Mutating a nanobody against a Bifidobacterium choloepi nucleotidyltransferase domain-containing protein

The starting design is a 123-residue nanobody modelled against a nucleotidyltransferase domain-containing protein from Bifidobacterium choloepi.

Starting nanobody: QVQLQESGGGLVQAGGSLRLSCTTSGLGSGIKVLSWFRQAPGEEREFVGAIRLKGFRPDYADSVKGRFTISRDNAKNTFYLQMNSLKTEDTAVYYCAASKGGSTFFSSAYDYWGQGTQVTVSS

Target: MPPTAALPAIRNIVAASKPLARQHGVTALYLFGSMAKGTATETSDVDLIYEMDDSRDWRETEAFRADLRAVLHREIDLVRKSYLEIPKTDPYERELQDLFIRSVAKGPLIRILPDDGDAR

Predicted structure:
Amino acid sequence: MPPTAALPAIRNIVAASKPLARQHGVTALYLFGSMAKGTATETSDVDLIYEMDDSRDWRETEAFRADLRAVLHREIDLVRKSYLEIPKTDPYERELQDLFIRSVAKGPLIRILPDDGDAR
Amino acid sequence: QVQLQESGGGLVQAGGSLRLSCTTSGLGSGIKVLSWFRQAPGEEREFVGAIRLKGFRPDYADSVKGRFTISRDNAKNTFYLQMNSLKTEDTAVYYCAASKGGSTFFSSAYDYWGQGTQVTVSS
Repeated sequence: MPPTAALPAIRNIVAASKPLARQHGVTALYLFGSMAKGTATETSDVDLIYEMDDSRDWRETEAFRADLRAVLHREIDLVRKSYLEIPKTDPYERELQDLFIRSVAKGPLIRILPDDGDAR
Repeated sequence: QVQLQESGGGLVQAGGSLRLSCTTSGLGSGIKVLSWFRQAPGEEREFVGAIRLKGFRPDYADSVKGRFTISRDNAKNTFYLQMNSLKTEDTAVYYCAASKGGSTFFSSAYDYWGQGTQVTVSS
């Protein structure tokens, strides 16, 4: 099966996001949603799951979003990796969290970071 | 046309709870984020929390995490802020807002605003 990363739009997102992510202390980055599925339209967001160095806070996340938006010319939806990993205690939020995780699991998840070389 | 109307504000004692509502209309396919902001007298508008309509993922300001919960009732076109363990510093006018962008903590990212509802927390 050819990898979804062969699509021109996906390749552009990977190439542009990787150096910006490193600059902002992002340690894991994954593309999901319509861009990863190949179903994106002109108004589709770029949907990313990220993990960031513990020394950084929400200000760094917002700066990362702004840099991505400037380079990709699209709205950016950043999801913290911990959202998928740490169960919510509120039952309503837990149900929505479970639906989100299931939705992500149904489609491709394209790893941008760590690189195969970085994973060592 | 996007319209937002807050309700449910009032006077409550510290430690108490209050539920705010934001009735929405005209959101269309362009609106991606709904949020709550608040403004105390003499202060700038402060982010409280947001939900992303795609997947409904709430996010909160650190000052309210664990105390406030965002929820939505699509059948009623209503977006809620459940406020528990209220403190006097939560006293403010609360606004709901809508954005065509992704989730953001800055009021300047929001083009559509309600008129606000007063919350007063007494000691």

Numbering is sequential along each chain, without an antibody scheme. The binder's Lys32 in CDR1 and Arg52, Lys54 and Arg57 in CDR2 form salt bridges with an acidic patch of target Asp45, Asp47 and Asp77. CDR2 and the nearby framework also cover target Val79, Tyr83, Tyr92, Glu93, Leu96 and Phe100, while CDR3 rests on the target's helical Trp58 and Glu62. All structures and binding effects described here are computed, not measured.

Each mutant is built on and compared with the incumbent, the best design so far.

1. In CDR2, Phe56 lies against target Leu96, while Arg57 pairs with target Asp77 and contacts Val79, Tyr83 and Phe100. What does F56L+R57K do? Prediction: The pair is predicted to be damaging, and the mutant cannot be placed reliably. Keeping hydrophobicity and charge is apparently not enough, though neither mutation can be blamed individually.

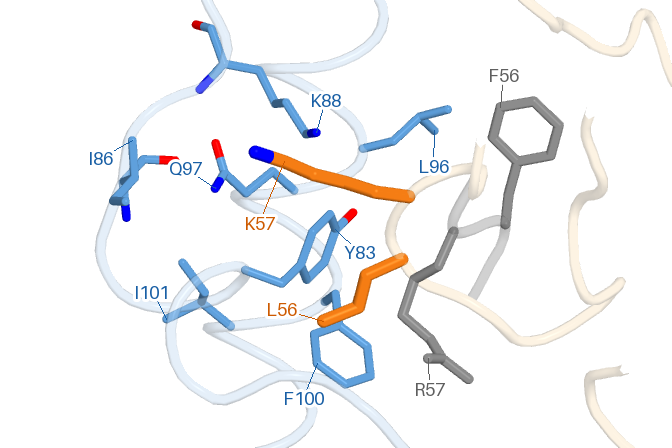
F56L+R57K laid onto the incumbent's pose near target Tyr83, Leu96 and Phe100, with old side chains gray, new ones orange and target residues blue. Throughout, dashed lines are the polar contacts of just the one model drawn; the discussion ignores those that don't recur across predictions.

2. Gly102 in CDR3 only grazes target Glu75 and Ile76. What follows from adding a methyl group with G102A? Prediction: The change is predicted to be damaging, with no dependable binding geometry. The loop may need glycine's small size or backbone freedom here.

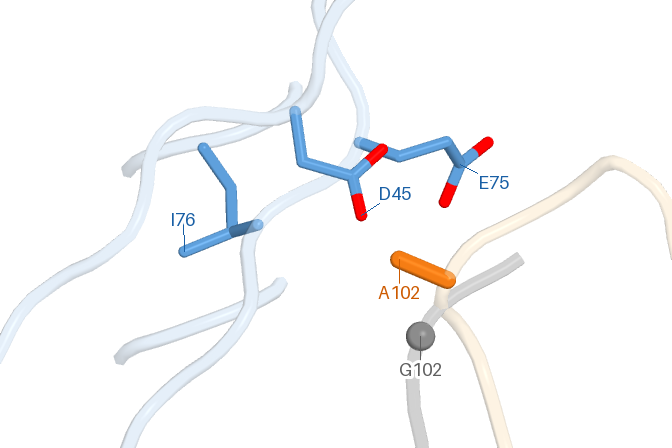
G102A with target Asp45, Glu75 and Ile76.

3. Ser103 in CDR3 brushes target Glu62 and Arg65. How does S103R fare? Prediction: Arginine is predicted to be damaging, and the binder's placement becomes uncertain. Its bulk, or repulsion from target Arg65, may outweigh any attraction to Glu62.

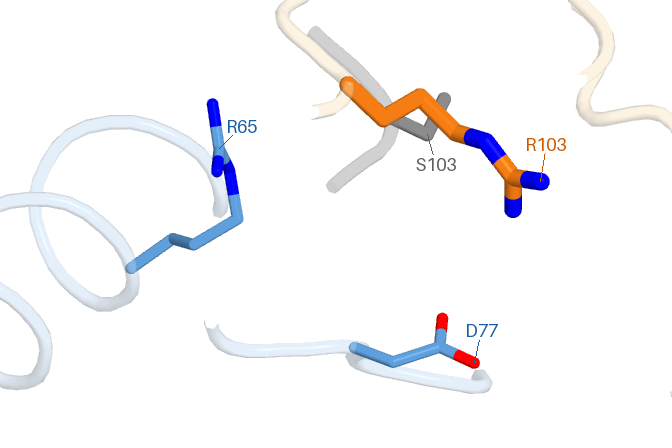
S103R with target Arg65 and Asp77.

4. Near the lightly engaged Ser103, the binder's Phe105 rests on target Trp58 and Glu62. What is the effect of S103L+F105V? Prediction: Together they are predicted to be damaging, and no convincing complex emerges. Leucine may crowd the loop, or valine may cover too little of the tryptophan.

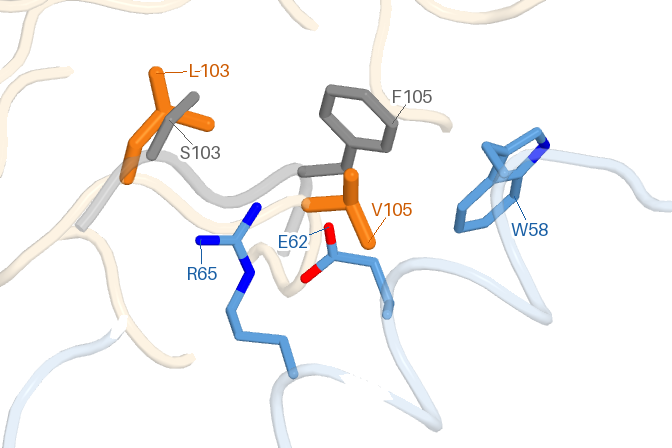
S103L+F105V with target Trp58, Glu62 and Arg65.

5. What if F105Y adds a hydroxyl to that same CDR3 ring against target Trp58 and Glu62? Prediction: Tyrosine is predicted to be advantageous, and this mutant becomes the incumbent. Tyr105 keeps both partners, while framework Thr69 loses its contact with target Glu93. A more polar ring may suit this partly charged surface, but no new bond explains the gain.

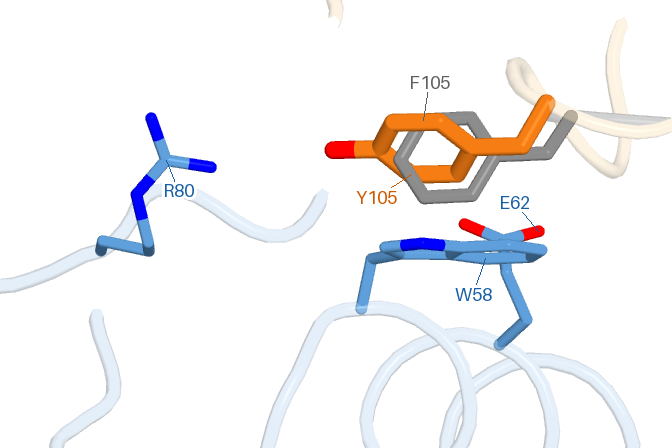
F105Y with target Trp58, Glu62 and Arg80.

6. Asp59 in CDR2 has no lasting contact with the target. Does D59F matter? Prediction: It is predicted to be damaging, leaving the binding mode unresolved. Direct contacts do not explain this, though an effect on loop shape is possible.

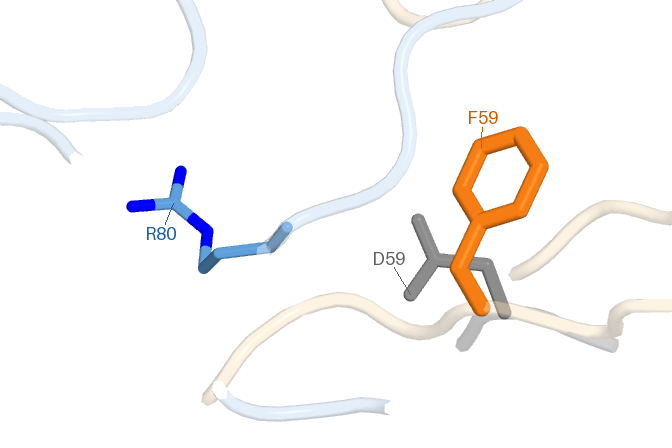
D59F with target Arg80.

7. The binder's Arg57 bridges to target Asp77 amid hydrophobic neighbours, and its Thr104 in CDR3 skims target Glu62 and Arg65. What comes of R57Q+T104Y? Prediction: This mutant is predicted to be severely damaging and has no reliable placement. Losing a salt bridge without compensation could be responsible, as could bulk at position 104.

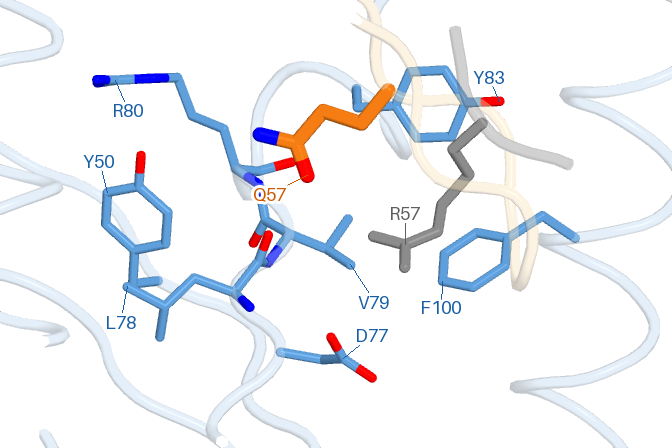
R57Q with target Asp77, Val79, Tyr83 and Phe100.

8. Lys32 in CDR1 lies against target Asp45 and forms a salt bridge with it. How does K32R compare? Prediction: The swap is predicted to be advantageous and is carried forward. Arg32 retains the salt bridge and also leans on target Glu75, suggesting that its broader charged group fits this acidic spot better.

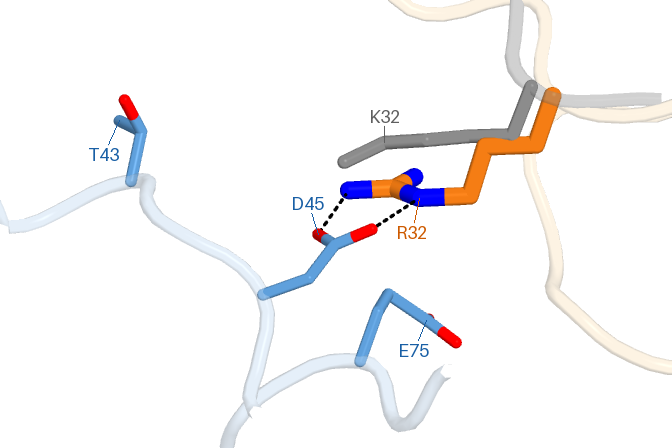
K32R with target Thr43, Asp45 and Glu75.

9. In CDR2, Phe56 contacts target Leu96 and Pro58 contacts target Glu93, while Ala109 in CDR3 has no steady partner. What does F56G+P58T+A109E bring? Prediction: The trio is predicted to be advantageous and joins the incumbent. Thr58 keeps the Glu93 contact and adds a hydrogen bond, Gly56 hardly reaches Leu96, and Glu109 has no consistent contact in this model. Framework Thr69 now meets target Asp90. The hydrogen bond may help, but no mutation's share is isolated.

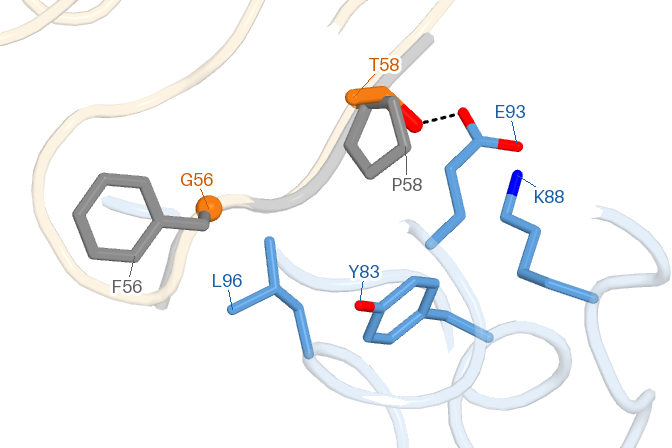
F56G+P58T with target Tyr83, Lys88, Glu93 and Leu96.

10. The binder's Arg57 now engages target Asp77, Val79, Tyr83 and the Leu78 backbone. Its Thr58 bonds to target Glu93, and its Phe106 in CDR3 sits on target Trp58 and Glu62. What happens with R57N+T58F+F106R? Prediction: The combination is predicted to be highly damaging, and no trustworthy arrangement is found. Disturbing CDR2 and CDR3 contacts together probably removes too much support.

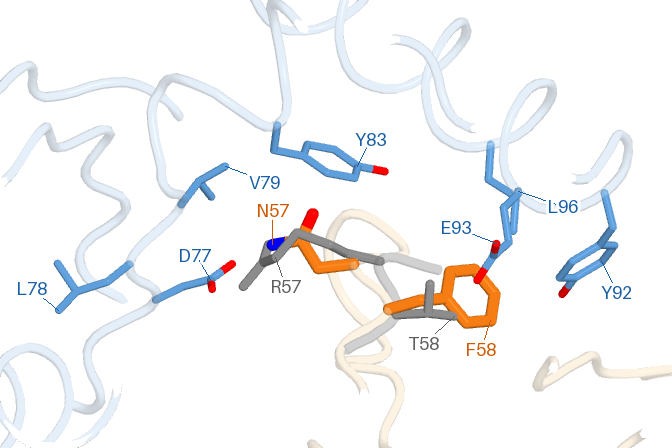
R57N+T58F laid onto the incumbent's pose near target Asp77, Tyr83 and Glu93.

11. The binder's Arg32 meets target Asp45 and Glu75, while its Tyr105 and Phe106 cover target Trp58 and Glu62. How does R32I+Y105S+F106H perform? Prediction: These changes are predicted to be severely damaging, with no settled binding mode. Isoleucine cannot form the salt bridge, and the smaller CDR3 residues probably offer less packing surface.

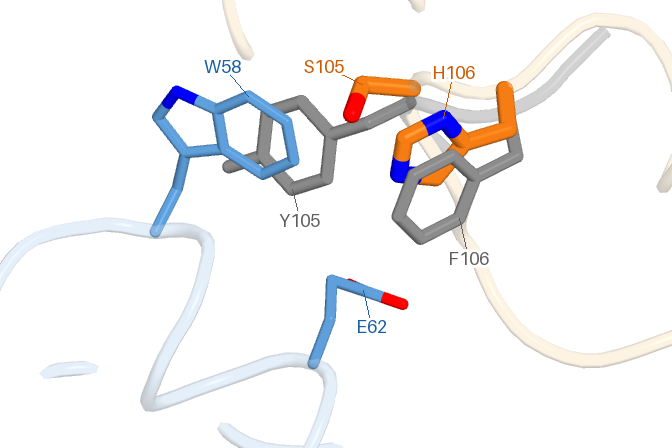
Y105S+F106H laid onto the incumbent's pose near target Trp58 and Glu62.

12. Gly55 in CDR2 just reaches target Leu96, while Arg57 holds target Asp77, Leu78, Val79 and Tyr83. What results from G55I+R57F? Prediction: The pair is predicted to be advantageous and is kept. Ile55 nestles against target Val79 and Phe100, and Phe57 lies on Tyr83. New backbone hydrogen bonds link the binder's Ile55 and Gly56 to target Tyr83, Thr58 to target Lys88, and Thr104 to target Glu62. Together these gains seem to outweigh the lost salt bridge.

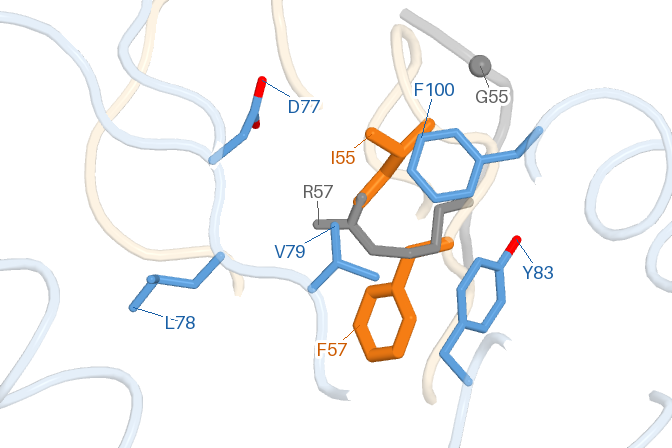
G55I+R57F with target Asp77, Val79, Tyr83 and Phe100.

13. Lys100 in CDR3 makes only glancing contact with target Glu75. What does K100H change? Prediction: Histidine is predicted to be very damaging. It finds no steady partner, and backbone hydrogen bonds from binder Arg72 to target Tyr92 and binder Thr104 to target Glu62 disappear, although Thr69 regains target Glu93. Lysine may support the loop or attract the acidic surface from a distance.

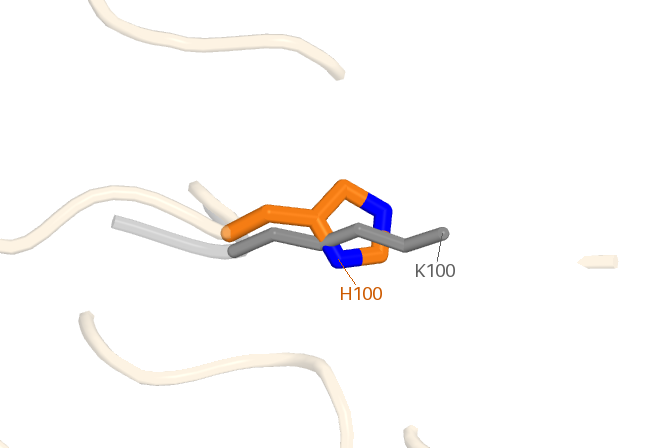
K100H, with no target residue close enough to be drawn.

14. In CDR3, Thr104 makes a backbone hydrogen bond to target Glu62, and Phe106 covers target Trp58 and Glu62. Where does T104R+F106D lead? Prediction: This mutant is predicted to be severely damaging. Arg104 pairs with target Asp77 but approaches the like-charged Arg65, Asp106 disengages, and binder Ile55 loses target Val79 and Tyr83. Repulsion and lost packing probably outweigh the new salt bridge.

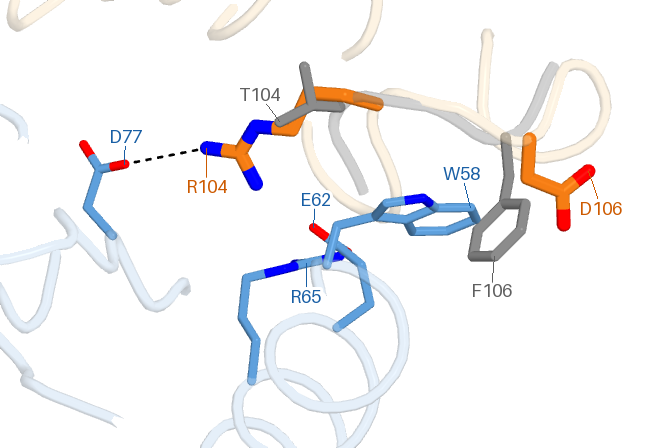
T104R+F106D with target Trp58, Glu62, Arg65 and Asp77.

15. Thr58 in CDR2 hydrogen-bonds to target Glu93 and, through the backbone, to Lys88. What does T58F do alone? Prediction: It is predicted to be damaging. The ring contacts target Tyr92, Glu93 and Leu96, but both hydrogen bonds vanish. So do those from binder Ile55 to target Tyr83 and binder Arg72 to target Tyr92, though Ile55 gains target Asp77. Extra packing seems a poor exchange for these bonds.

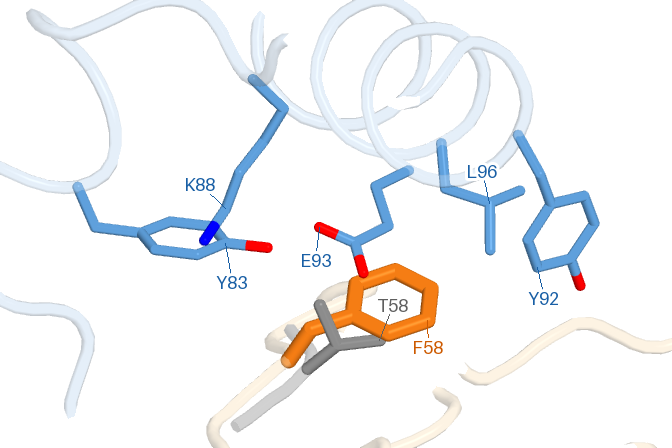
T58F with target Lys88, Tyr92, Glu93 and Leu96.

16. Lys54 in CDR2 pairs with target Asp47, and the binder's Phe106 lies on target Trp58 and Glu62. How does K54R+F106D fare? Prediction: The two are predicted to be damaging. Arg54 bridges to both target Asp47 and Asp77, but Asp106 only skims Glu62. Binder Ile55 loses target Val79 and Tyr83, and Thr58 loses target Lys88. Replacing a ring with an acid beside a glutamate is the likelier cause, although it is not tested alone.

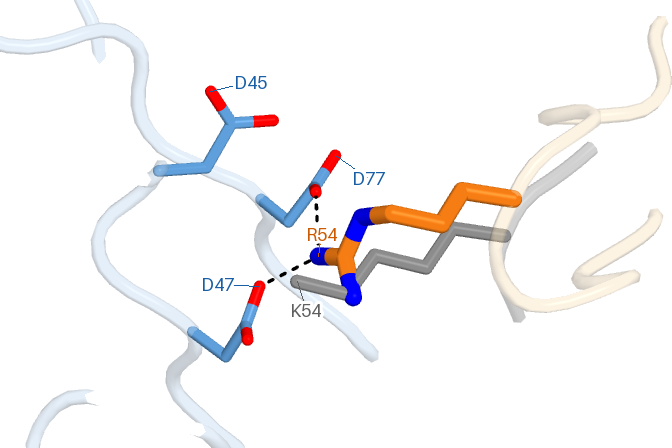
K54R with target Asp45, Asp47 and Asp77.

17. What does T104R do by itself to the CDR3 residue whose backbone bonds to target Glu62? Prediction: Even alone, it is predicted to be highly damaging. Arg104 scarcely meets Glu62, binder Ile55 loses target Val79, and both Ile55 and Gly56 lose their bonds to target Tyr83. The long side chain may shift how the whole binder sits.

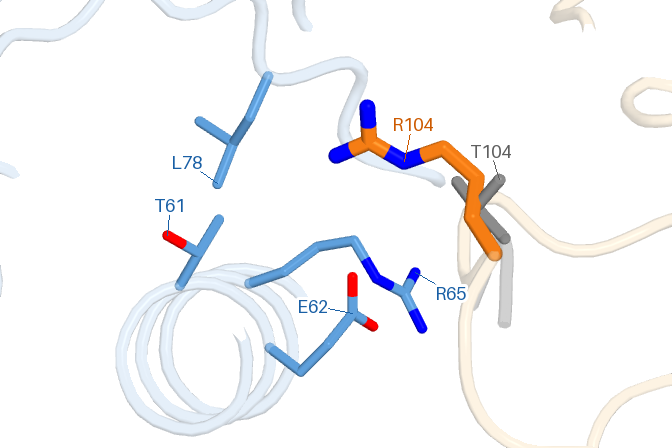
T104R with target Thr61, Glu62, Arg65 and Leu78.

18. Gly101 in CDR3 grazes target Glu75, while Thr104 bonds to target Glu62. What is the result of G101S+T104R? Prediction: This pair too is predicted to be severely damaging. Ser101 only brushes target Arg69 and Glu75, and Arg104 sits near the positive target Arg65. Binder Ile55 loses target Val79, and Gly56 its bond to target Tyr83. Serine apparently cannot offset the arginine.

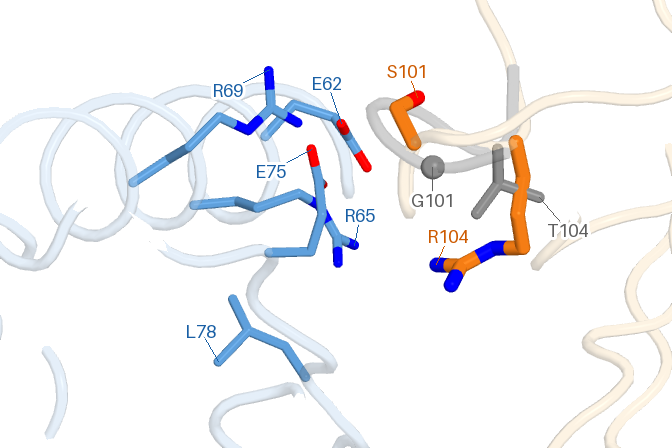
G101S+T104R with target Glu62, Arg65, Arg69 and Glu75.

The best design overall is mutant 12, which carries K32R+G55I+F56G+R57F+P58T+F105Y+A109E. It is predicted to be far better than the start, and its interface is modelled with confidence.

Final nanobody: QVQLQESGGGLVQAGGSLRLSCTTSGLGSGIRVLSWFRQAPGEEREFVGAIRLKIGFTDYADSVKGRFTISRDNAKNTFYLQMNSLKTEDTAVYYCAASKGGSTYFSSEYDYWGQGTQVTVSS

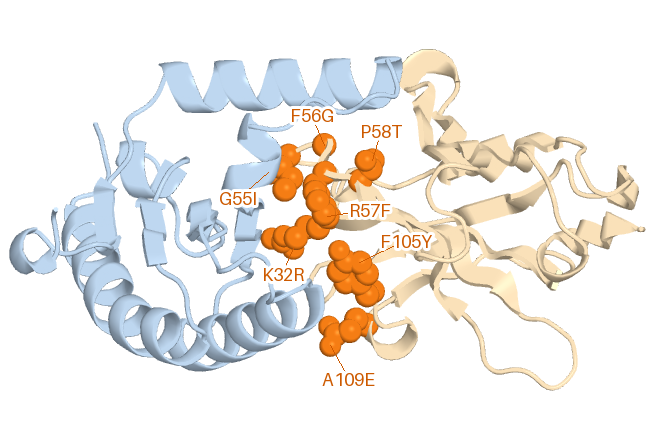
The whole final complex, with the target pale blue, the binder pale orange and side chains that differ from the start as orange spheres.

Against this target, the predictions favor positive side chains facing the acidic patch: binder Arg32, Lys54 and Arg52 opposite target Asp45, Asp47 and Asp77, respectively. In CDR2 they favor hydrophobic Ile55 and Phe57 together, flanking Gly56, over target Val79, Tyr83 and Phe100, followed by a small hydrogen-bonding Thr58 at target Glu93. Framework Tyr60, Ser71 and Arg72 extend the interface along target Tyr92 and Glu93.

In CDR3, the predictions favor aromatic Tyr105 and Phe106 on target Trp58 and Glu62. They also favor small residues at binder positions 102 to 104, which hydrogen-bond to target Glu75 and Glu62 in the final model, where binder Glu109 also pairs with target Arg69. They argue against bulk in that short stretch, especially arginine near target Arg65, and against a large ring at binder position 58 or giving up the CDR3 aromatics. The binder's Asp59 and Lys100 also appear worth keeping, despite having little or no direct contact with the target.